The target is Glutaredoxin-1 from Tylenchina.

Target sequence: MSDAKSFVDEKIQKYKVAVFSKSYCPFCHKAKNALESFSYKPNAFYWLEIEERPDCQEIQDYLHSITGGRSVPRVFVGGKFFGGGDDTAAAHKNGNLQKTLEGVGALQ

Starting binder sequence: SFSLREVDQIVDLAYKLAVEWNKANAGKSGVNLLKKKYIDEAEALAIKLPRAVRKAEREGLPYLSDEEQADVKELIRLIKIVQQ

Predicted starting complex, target first:
């Protein structure tokens, strides 16, 4: 039984926005640029770099099982998978990211 | 053939090596242009291949195409050159 499931599920449910990332990944930078353009309520935004964690592969395997892909970033909004880096950047440009964040009550 | 998980791991290694090389060579005038070229080629594949992996995942395919597998082999070759 993997602790990765409990850990990931807790973050997804606890925070309005939860992102699993690797610090050197350009797709993660795209998601970060989009998401950090907004101002969040206290405790609404969670961002984790996983590459140095001993459970990194277990986290990615679990993310694969719940999203269909293990690549980072994996962006969750309101307890639901929102998308990867390209998806998040596209949603920012077309206004859907803002609408989704407003809809879950994440923004100040 | 490399699995989608193995491709992700190879791509991660390429990014780590490119970051390390670029940091070590930042601001230097005597940069090895041939190695710089290999780094740039590795980075280009490291952008192309994750998109191919996501497409394969969406389509339920367990492996990339033969052409994409050749790209994985080329990335491995470039990684080995950069590590020397």
């Amino acid at each position: 039984m993997s602790d990765a499931k409990s850990f990931v599920d807790e973050k997804i449910q606890k925070y309005k926005v939860a992102v699993f990332s690797k610090s050197y990944c350009p797709f993660c930078h795209k998601a970060k640029n989009a998401l950090e353009s907004f101002s969040y309520k206290p405790n609404a935004f969670y961002w984790l770099e996983i590459e140095e964690r001993p459970d990194c592969q277990e986290i990615q395997d679990y993310l694969h099982s719940i999203t269909g892909g293990r690549s980072v970033p994996r962006v969750f909004v309101g307890g639901k998978f929102f998308g990867g880096g390209d998806d998040t950047a596209a949603a920012h440009k077309n206004g859907n990211l803002q609408k989704t964040l407003e809809g879950v009550g994440a923004l100040q | 053939s490399f699995s989608l998980r193995e491709v992700d791991q190879i791509v991660d290694l390429a990014y780590k090596l490119a970051v390390e090389w670029n940091k070590a060579n930042a601001g230097k005038s005597g940069v090895n242009l041939l190695k710089k070229k290999y780094i740039d080629e590795a980075e280009a594949l490291a952008i192309k291949l994750p998109r191919a992996v996501r497409k394969a995942e969406r389509e339920g395919l367990p492996y990339l195409s033969d052409e994409e597998q050749a790209d994985v082999k080329e990335l491995i070759r470039l990684i080995k050159i950069v590590q020397q």

All structures and binding outcomes here are computed predictions, not laboratory measurements.

## Candidate 1: E57Q

With E57Q in place, the binder is predicted to bind the target less well. In the binder's second helix, E57 only grazes the target's H64, G68, G69 and R70, yet with glutamine the binder cannot be placed reliably. Such light contacts do not explain the loss. The starting design remains the running best.

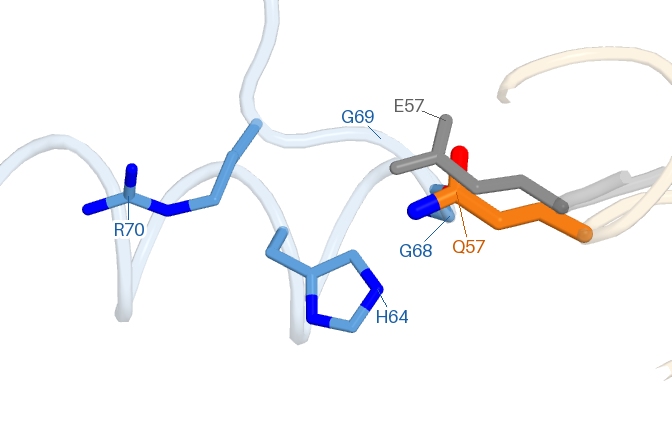
E57Q near the target's H64, G68, G69 and R70, with the old side chain in gray, the new one in orange and target residues in blue. Each close-up shows one of several predicted models, with close polar atoms joined by dashes; a bond that most other predictions lack is treated as absent in the text.

## Candidate 2: R54D

According to the prediction, R54D likely has little effect on binding. On the second helix, R54 forms a salt bridge with the target's D86, whereas aspartate pairs with the target's R74. Having a partner for either charge may be why the reversal is tolerated. The swap is not kept.

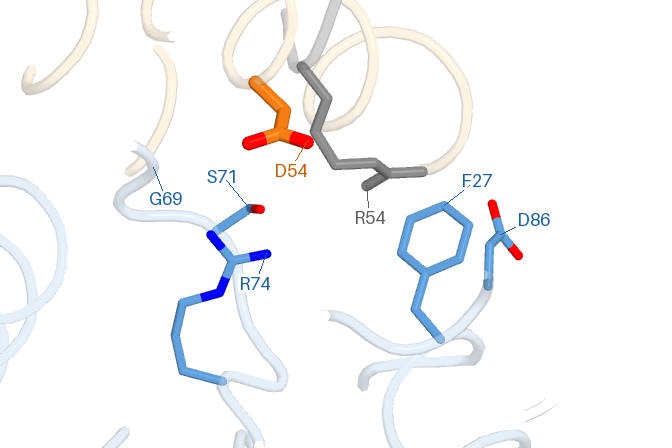
R54D with the target's F27, G69, S71, R74 and D86.

## Candidate 3: S65L

In terms of predicted binding, S65L is neither a gain nor a loss relative to the running best. Neither side chain makes lasting contact with the target from this binder loop. A hydrogen bond appears elsewhere, between binder D8 and target Q60, without evident benefit, and serine stays.

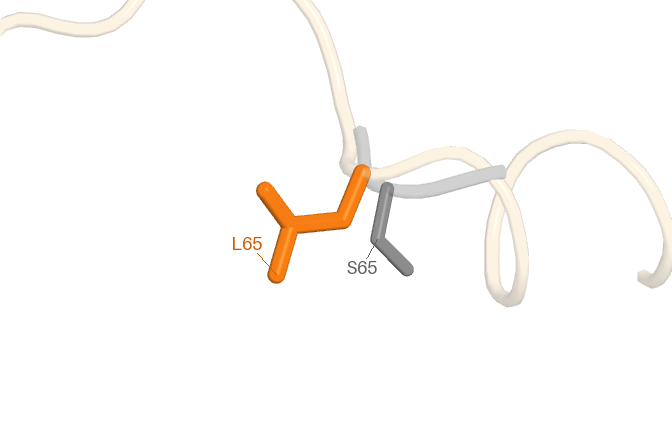
S65L, with no target residue close enough to draw.

## Candidate 4: R5N

As modelled, R5N is a non-event for binding. On the binder's first helix, R5 forms a salt bridge with target D61 but also lies against the positively charged target R70. Asparagine keeps the R70 contact while giving up both the attraction and the repulsion, which may roughly cancel. Binder I47 also meets target F27. The swap is set aside.

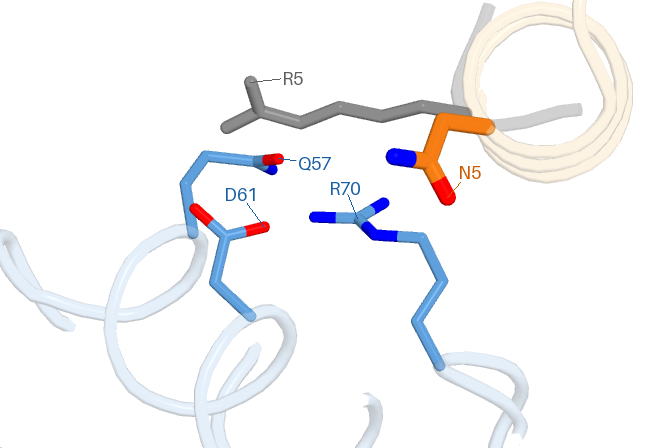
R5N with the target's Q57, D61 and R70.

## Candidate 5: D8Y

Under the D8Y variant, interaction with the target is expected to be disfavoured. D8, in the first helix, rests against target R70; with tyrosine, no dependable bound arrangement emerges. A bulky ring may fit poorly where a short side chain sat, though there are no reliable new contacts to confirm this. Aspartate stays.

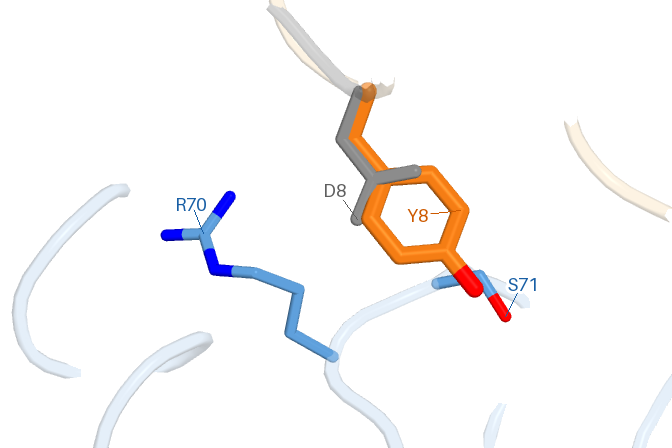
D8Y laid onto the earlier design's pose, with the target's R70 and S71.

## Candidate 6: R51K

With R51K in place, the modelled binder plausibly binds worse. From the second helix, R51 lies against target F27 and forms a salt bridge with target D86, despite the like charge of target K30 nearby. Lysine preserves the charge but leaves the binder's placement uncertain, suggesting that arginine's reach or its flat guanidinium group matters. Arginine is retained.

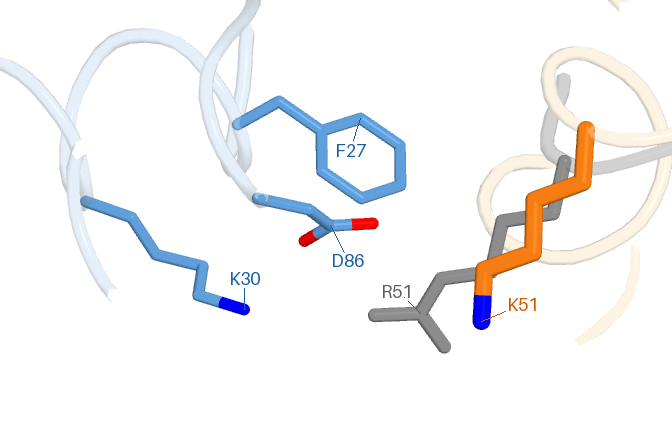
R51K with the target's F27, K30 and D86.

## Candidate 7: L13Y

The prediction is that L13Y likely diminishes binding. L13 belongs to the first helix and has no persistent target contact, and the tyrosine variant yields no trustworthy complex. The interface offers no explanation, although the larger ring might disturb the binder's own packing. The swap is dropped.

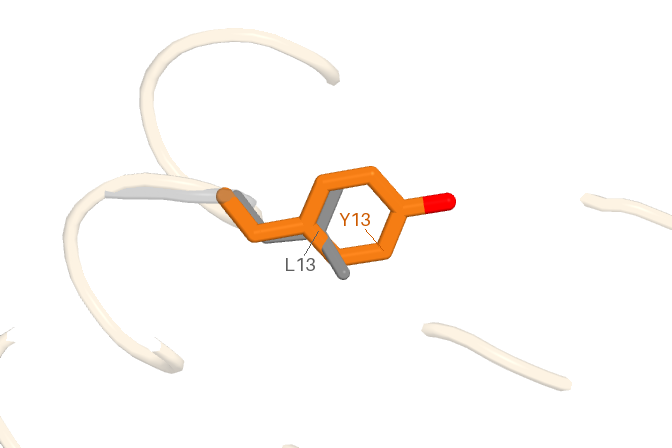
L13Y laid onto the earlier design's pose, with no target residue close enough to draw.

## Candidate 8: P62E

For computed binding, P62E is level with the running best. The swap replaces a rigid residue in a binder loop with a flexible, charged one. Neither engages the target consistently, which probably accounts for the indifference. Proline remains.

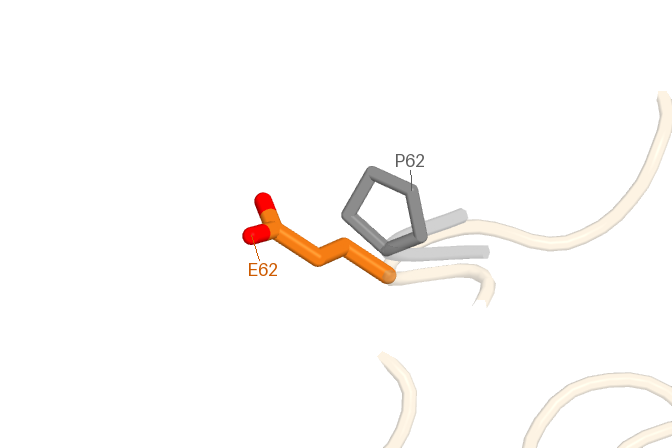
P62E, with no target residue near enough to show.

## Candidate 9: V19Y

V19Y is a predicted gain for binding. Valine in the first helix already touches target Y24, and tyrosine keeps that partner, plausibly offering it a broader, aromatic surface. Elsewhere, binder D12 gains a hydrogen bond to target Y24 and binder I47 settles against target F27, so the benefit may be spread across the interface. This candidate becomes the running best.

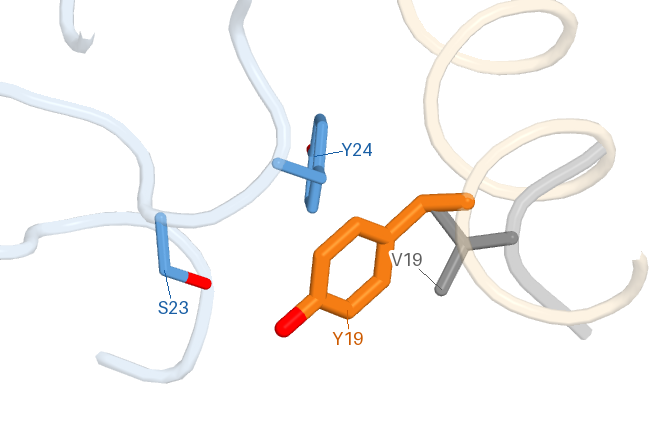
V19Y with the target's S23 and Y24.

## Candidate 10: Y15F

Under Y15F, interaction with the target is expected to be strongly favoured. Both rings reach from the first helix to the target's Y24, C25, P26 and F27. Binder I47 loses contact with target P26, and binder R51 with target F27, so the contacts alone do not explain the large gain. One reading is that this largely nonpolar patch prefers a ring without a hydroxyl, which is costly to withdraw from water. Y15F is carried forward with V19Y.

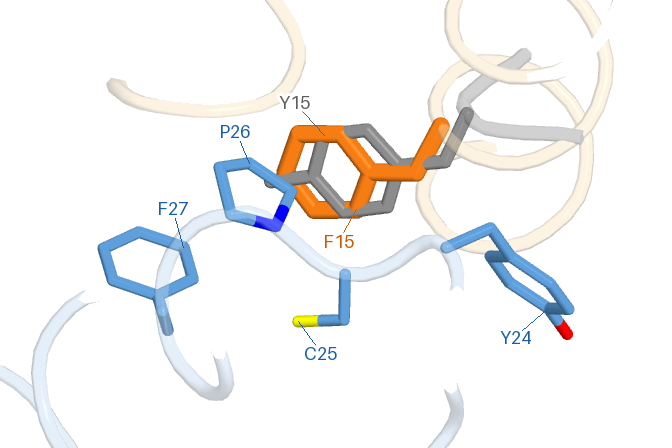
Y15F with the target's Y24, C25, P26 and F27.

## Candidate 11: Y19F

With Y19F in place, the binder is predicted to bind about as well as before. In the running best, binder Y19 touches the target's Y24 and H29, while phenylalanine keeps only Y24. The ring therefore seems to matter more than the hydroxyl or the H29 contact. Tyrosine stays.

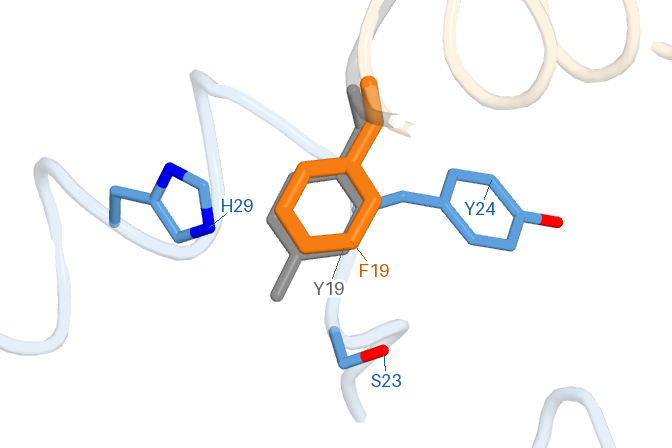
Y19F with the target's S23, Y24 and H29.

## Candidate 12: E43I

By the computation, E43I likely leaves binding unchanged. E43, on the second helix, merely brushes target P26, and isoleucine finds no regular partner. The position appears too peripheral for a hydrophobic side chain to help, and the swap is not adopted.

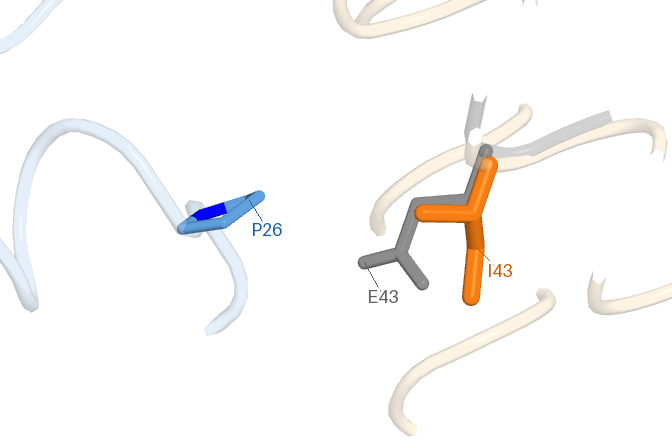
E43I with the target's P26.

## Candidate 13: L33K

In modelled binding, L33K neither improves on the running best nor falls behind it. This second-helix position has no sustained contact with the target as leucine or as lysine, so the added charge presumably has little to act on. Leucine is retained.

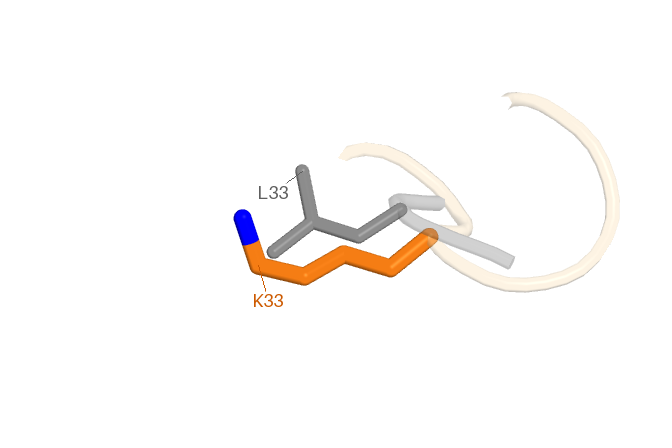
L33K, with no target residue near enough to show.

## Candidate 14: E57N

E57N comes out as a non-event for predicted binding. Like glutamate, asparagine only skims the target's H64, G68 and G69. Since this neutral amide is tolerated, lost charge alone is an unlikely explanation for the E57Q result, although the two swaps are made in different backgrounds. Glutamate stays.

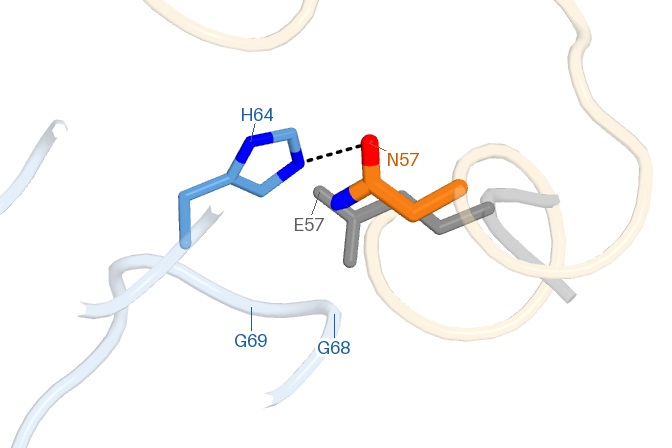
E57N with the target's H64, G68 and G69.

## Candidate 15: D12S

Under D12S, interaction with the target is predicted to be disfavoured. From the first helix, D12 forms a salt bridge with target K22 and both touches and hydrogen-bonds to target Y24. The shorter, neutral serine hardly reaches either, which probably explains the loss. A new salt bridge between binder D8 and target R70 does not make up for it, and the swap is dropped.

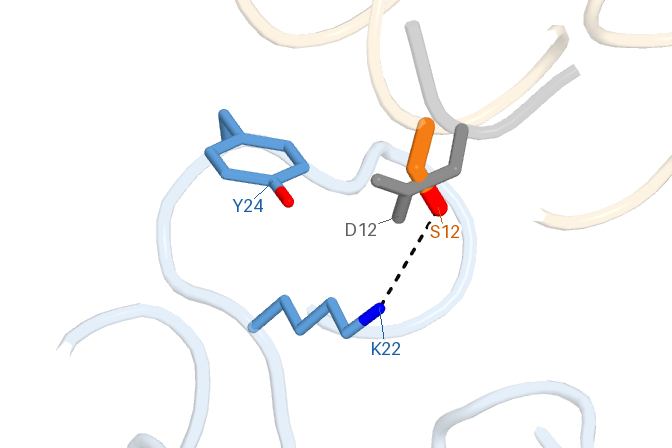
D12S with the target's K22 and Y24.

## Candidate 16: D12M

With D12M in place, the binder is expected to bind less well. Methionine lies against the target's K22 and Y24 but makes neither the salt bridge nor the hydrogen bond. Taken with D12S, this suggests that the site needs aspartate's polar interactions and that filling the space is not enough. The running best is unchanged.

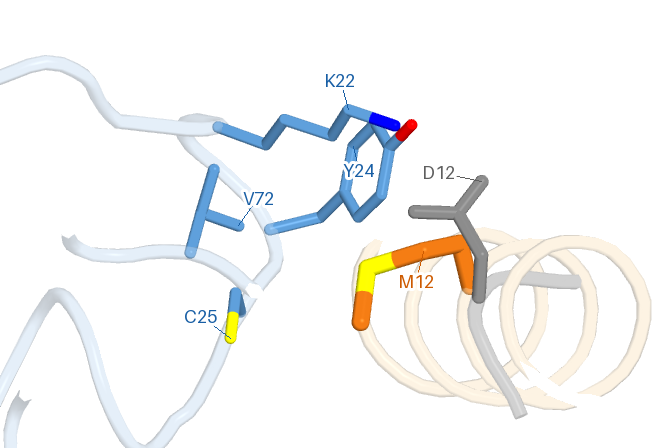
D12M with the target's K22, Y24, C25 and V72.

## Candidate 17: P50H

According to the prediction, P50H likely enhances binding by a large margin. Proline and histidine both meet target F27 from the second helix. On the first helix, binder D8 gains a salt bridge with target R70 and contact with target S71, while binder Q9 gains a hydrogen bond to target Q57. Histidine may suit the aromatic F27 better, or removing proline may relax the helix and reseat the binder; this swap cannot separate the two. P50H joins the running best.

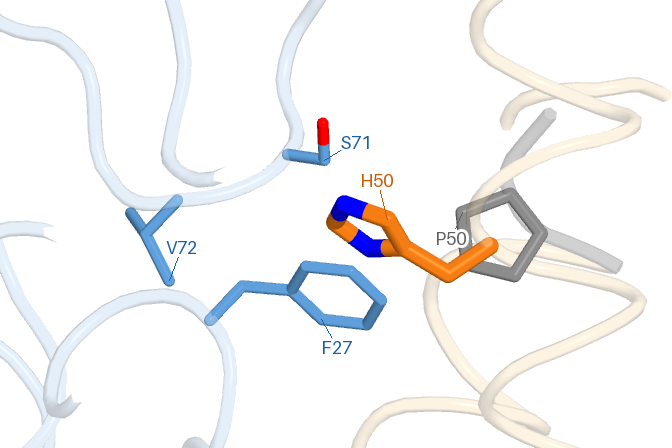
P50H with the target's F27, S71 and V72.

## Candidate 18: D8N

In terms of predicted binding, D8N is on a par with the running best. Asparagine stays against target R70 but trades that salt bridge for a hydrogen bond to target S71, and binder Q9 loses its bond to target Q57. Alongside D8Y, made in an earlier background, this suggests that compact size matters more here than charge. The swap is not kept.

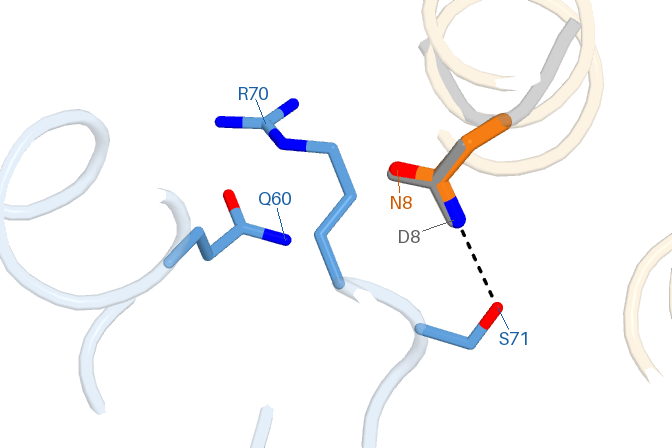
D8N with the target's Q60, R70 and S71.

## The final design

The best design overall carries Y15F/V19Y/P50H. It is predicted to bind far better than the start, and its interface is modelled with confidence.

Final binder sequence: SFSLREVDQIVDLAFKLAYEWNKANAGKSGVNLLKKKYIDEAEALAIKLHRAVRKAEREGLPYLSDEEQADVKELIRLIKIVQQ

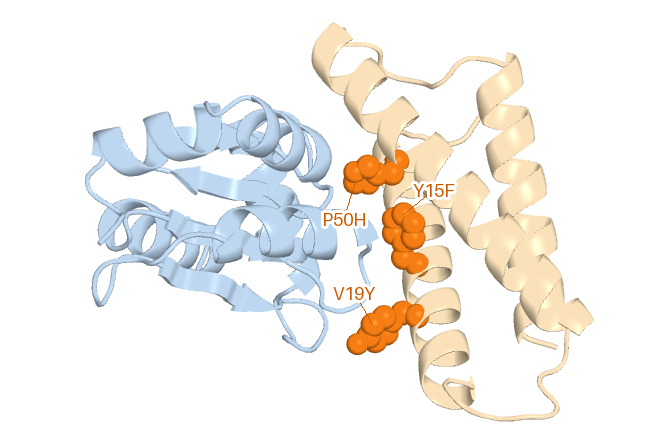
The whole final complex, with the target in pale blue, the binder in pale orange and the side chains of Y15F/V19Y/P50H as orange spheres.

## What this target wants from a binder

The predictions favour rings against the target's stretch from Y24 to F27. On the binder, that means phenylalanine rather than tyrosine at position 15, either aromatic residue at 19 beside target Y24, and histidine rather than proline at 50 beside target F27, which binder I47 also touches.

They also favour two specific charged residues around this patch: binder D12, pairing with the target's K22 and Y24, and binder R51, spanning the target's F27 and D86. Other polar contacts look more forgiving. In the final complex, binder R5, D8, R54 and E57 form salt bridges with target D61, R70, D87 and R74, respectively. Each position tolerates a change of charge in some candidate, though only position 8 is tested in the final background.

The swaps to avoid, by these predictions, are serine or methionine at binder position 12, lysine at 51, tyrosine at 8 or 13, and glutamine at 57. Those tried at binder positions 33, 43, 62 and 65, which have little or no contact with the target, bring no predicted benefit.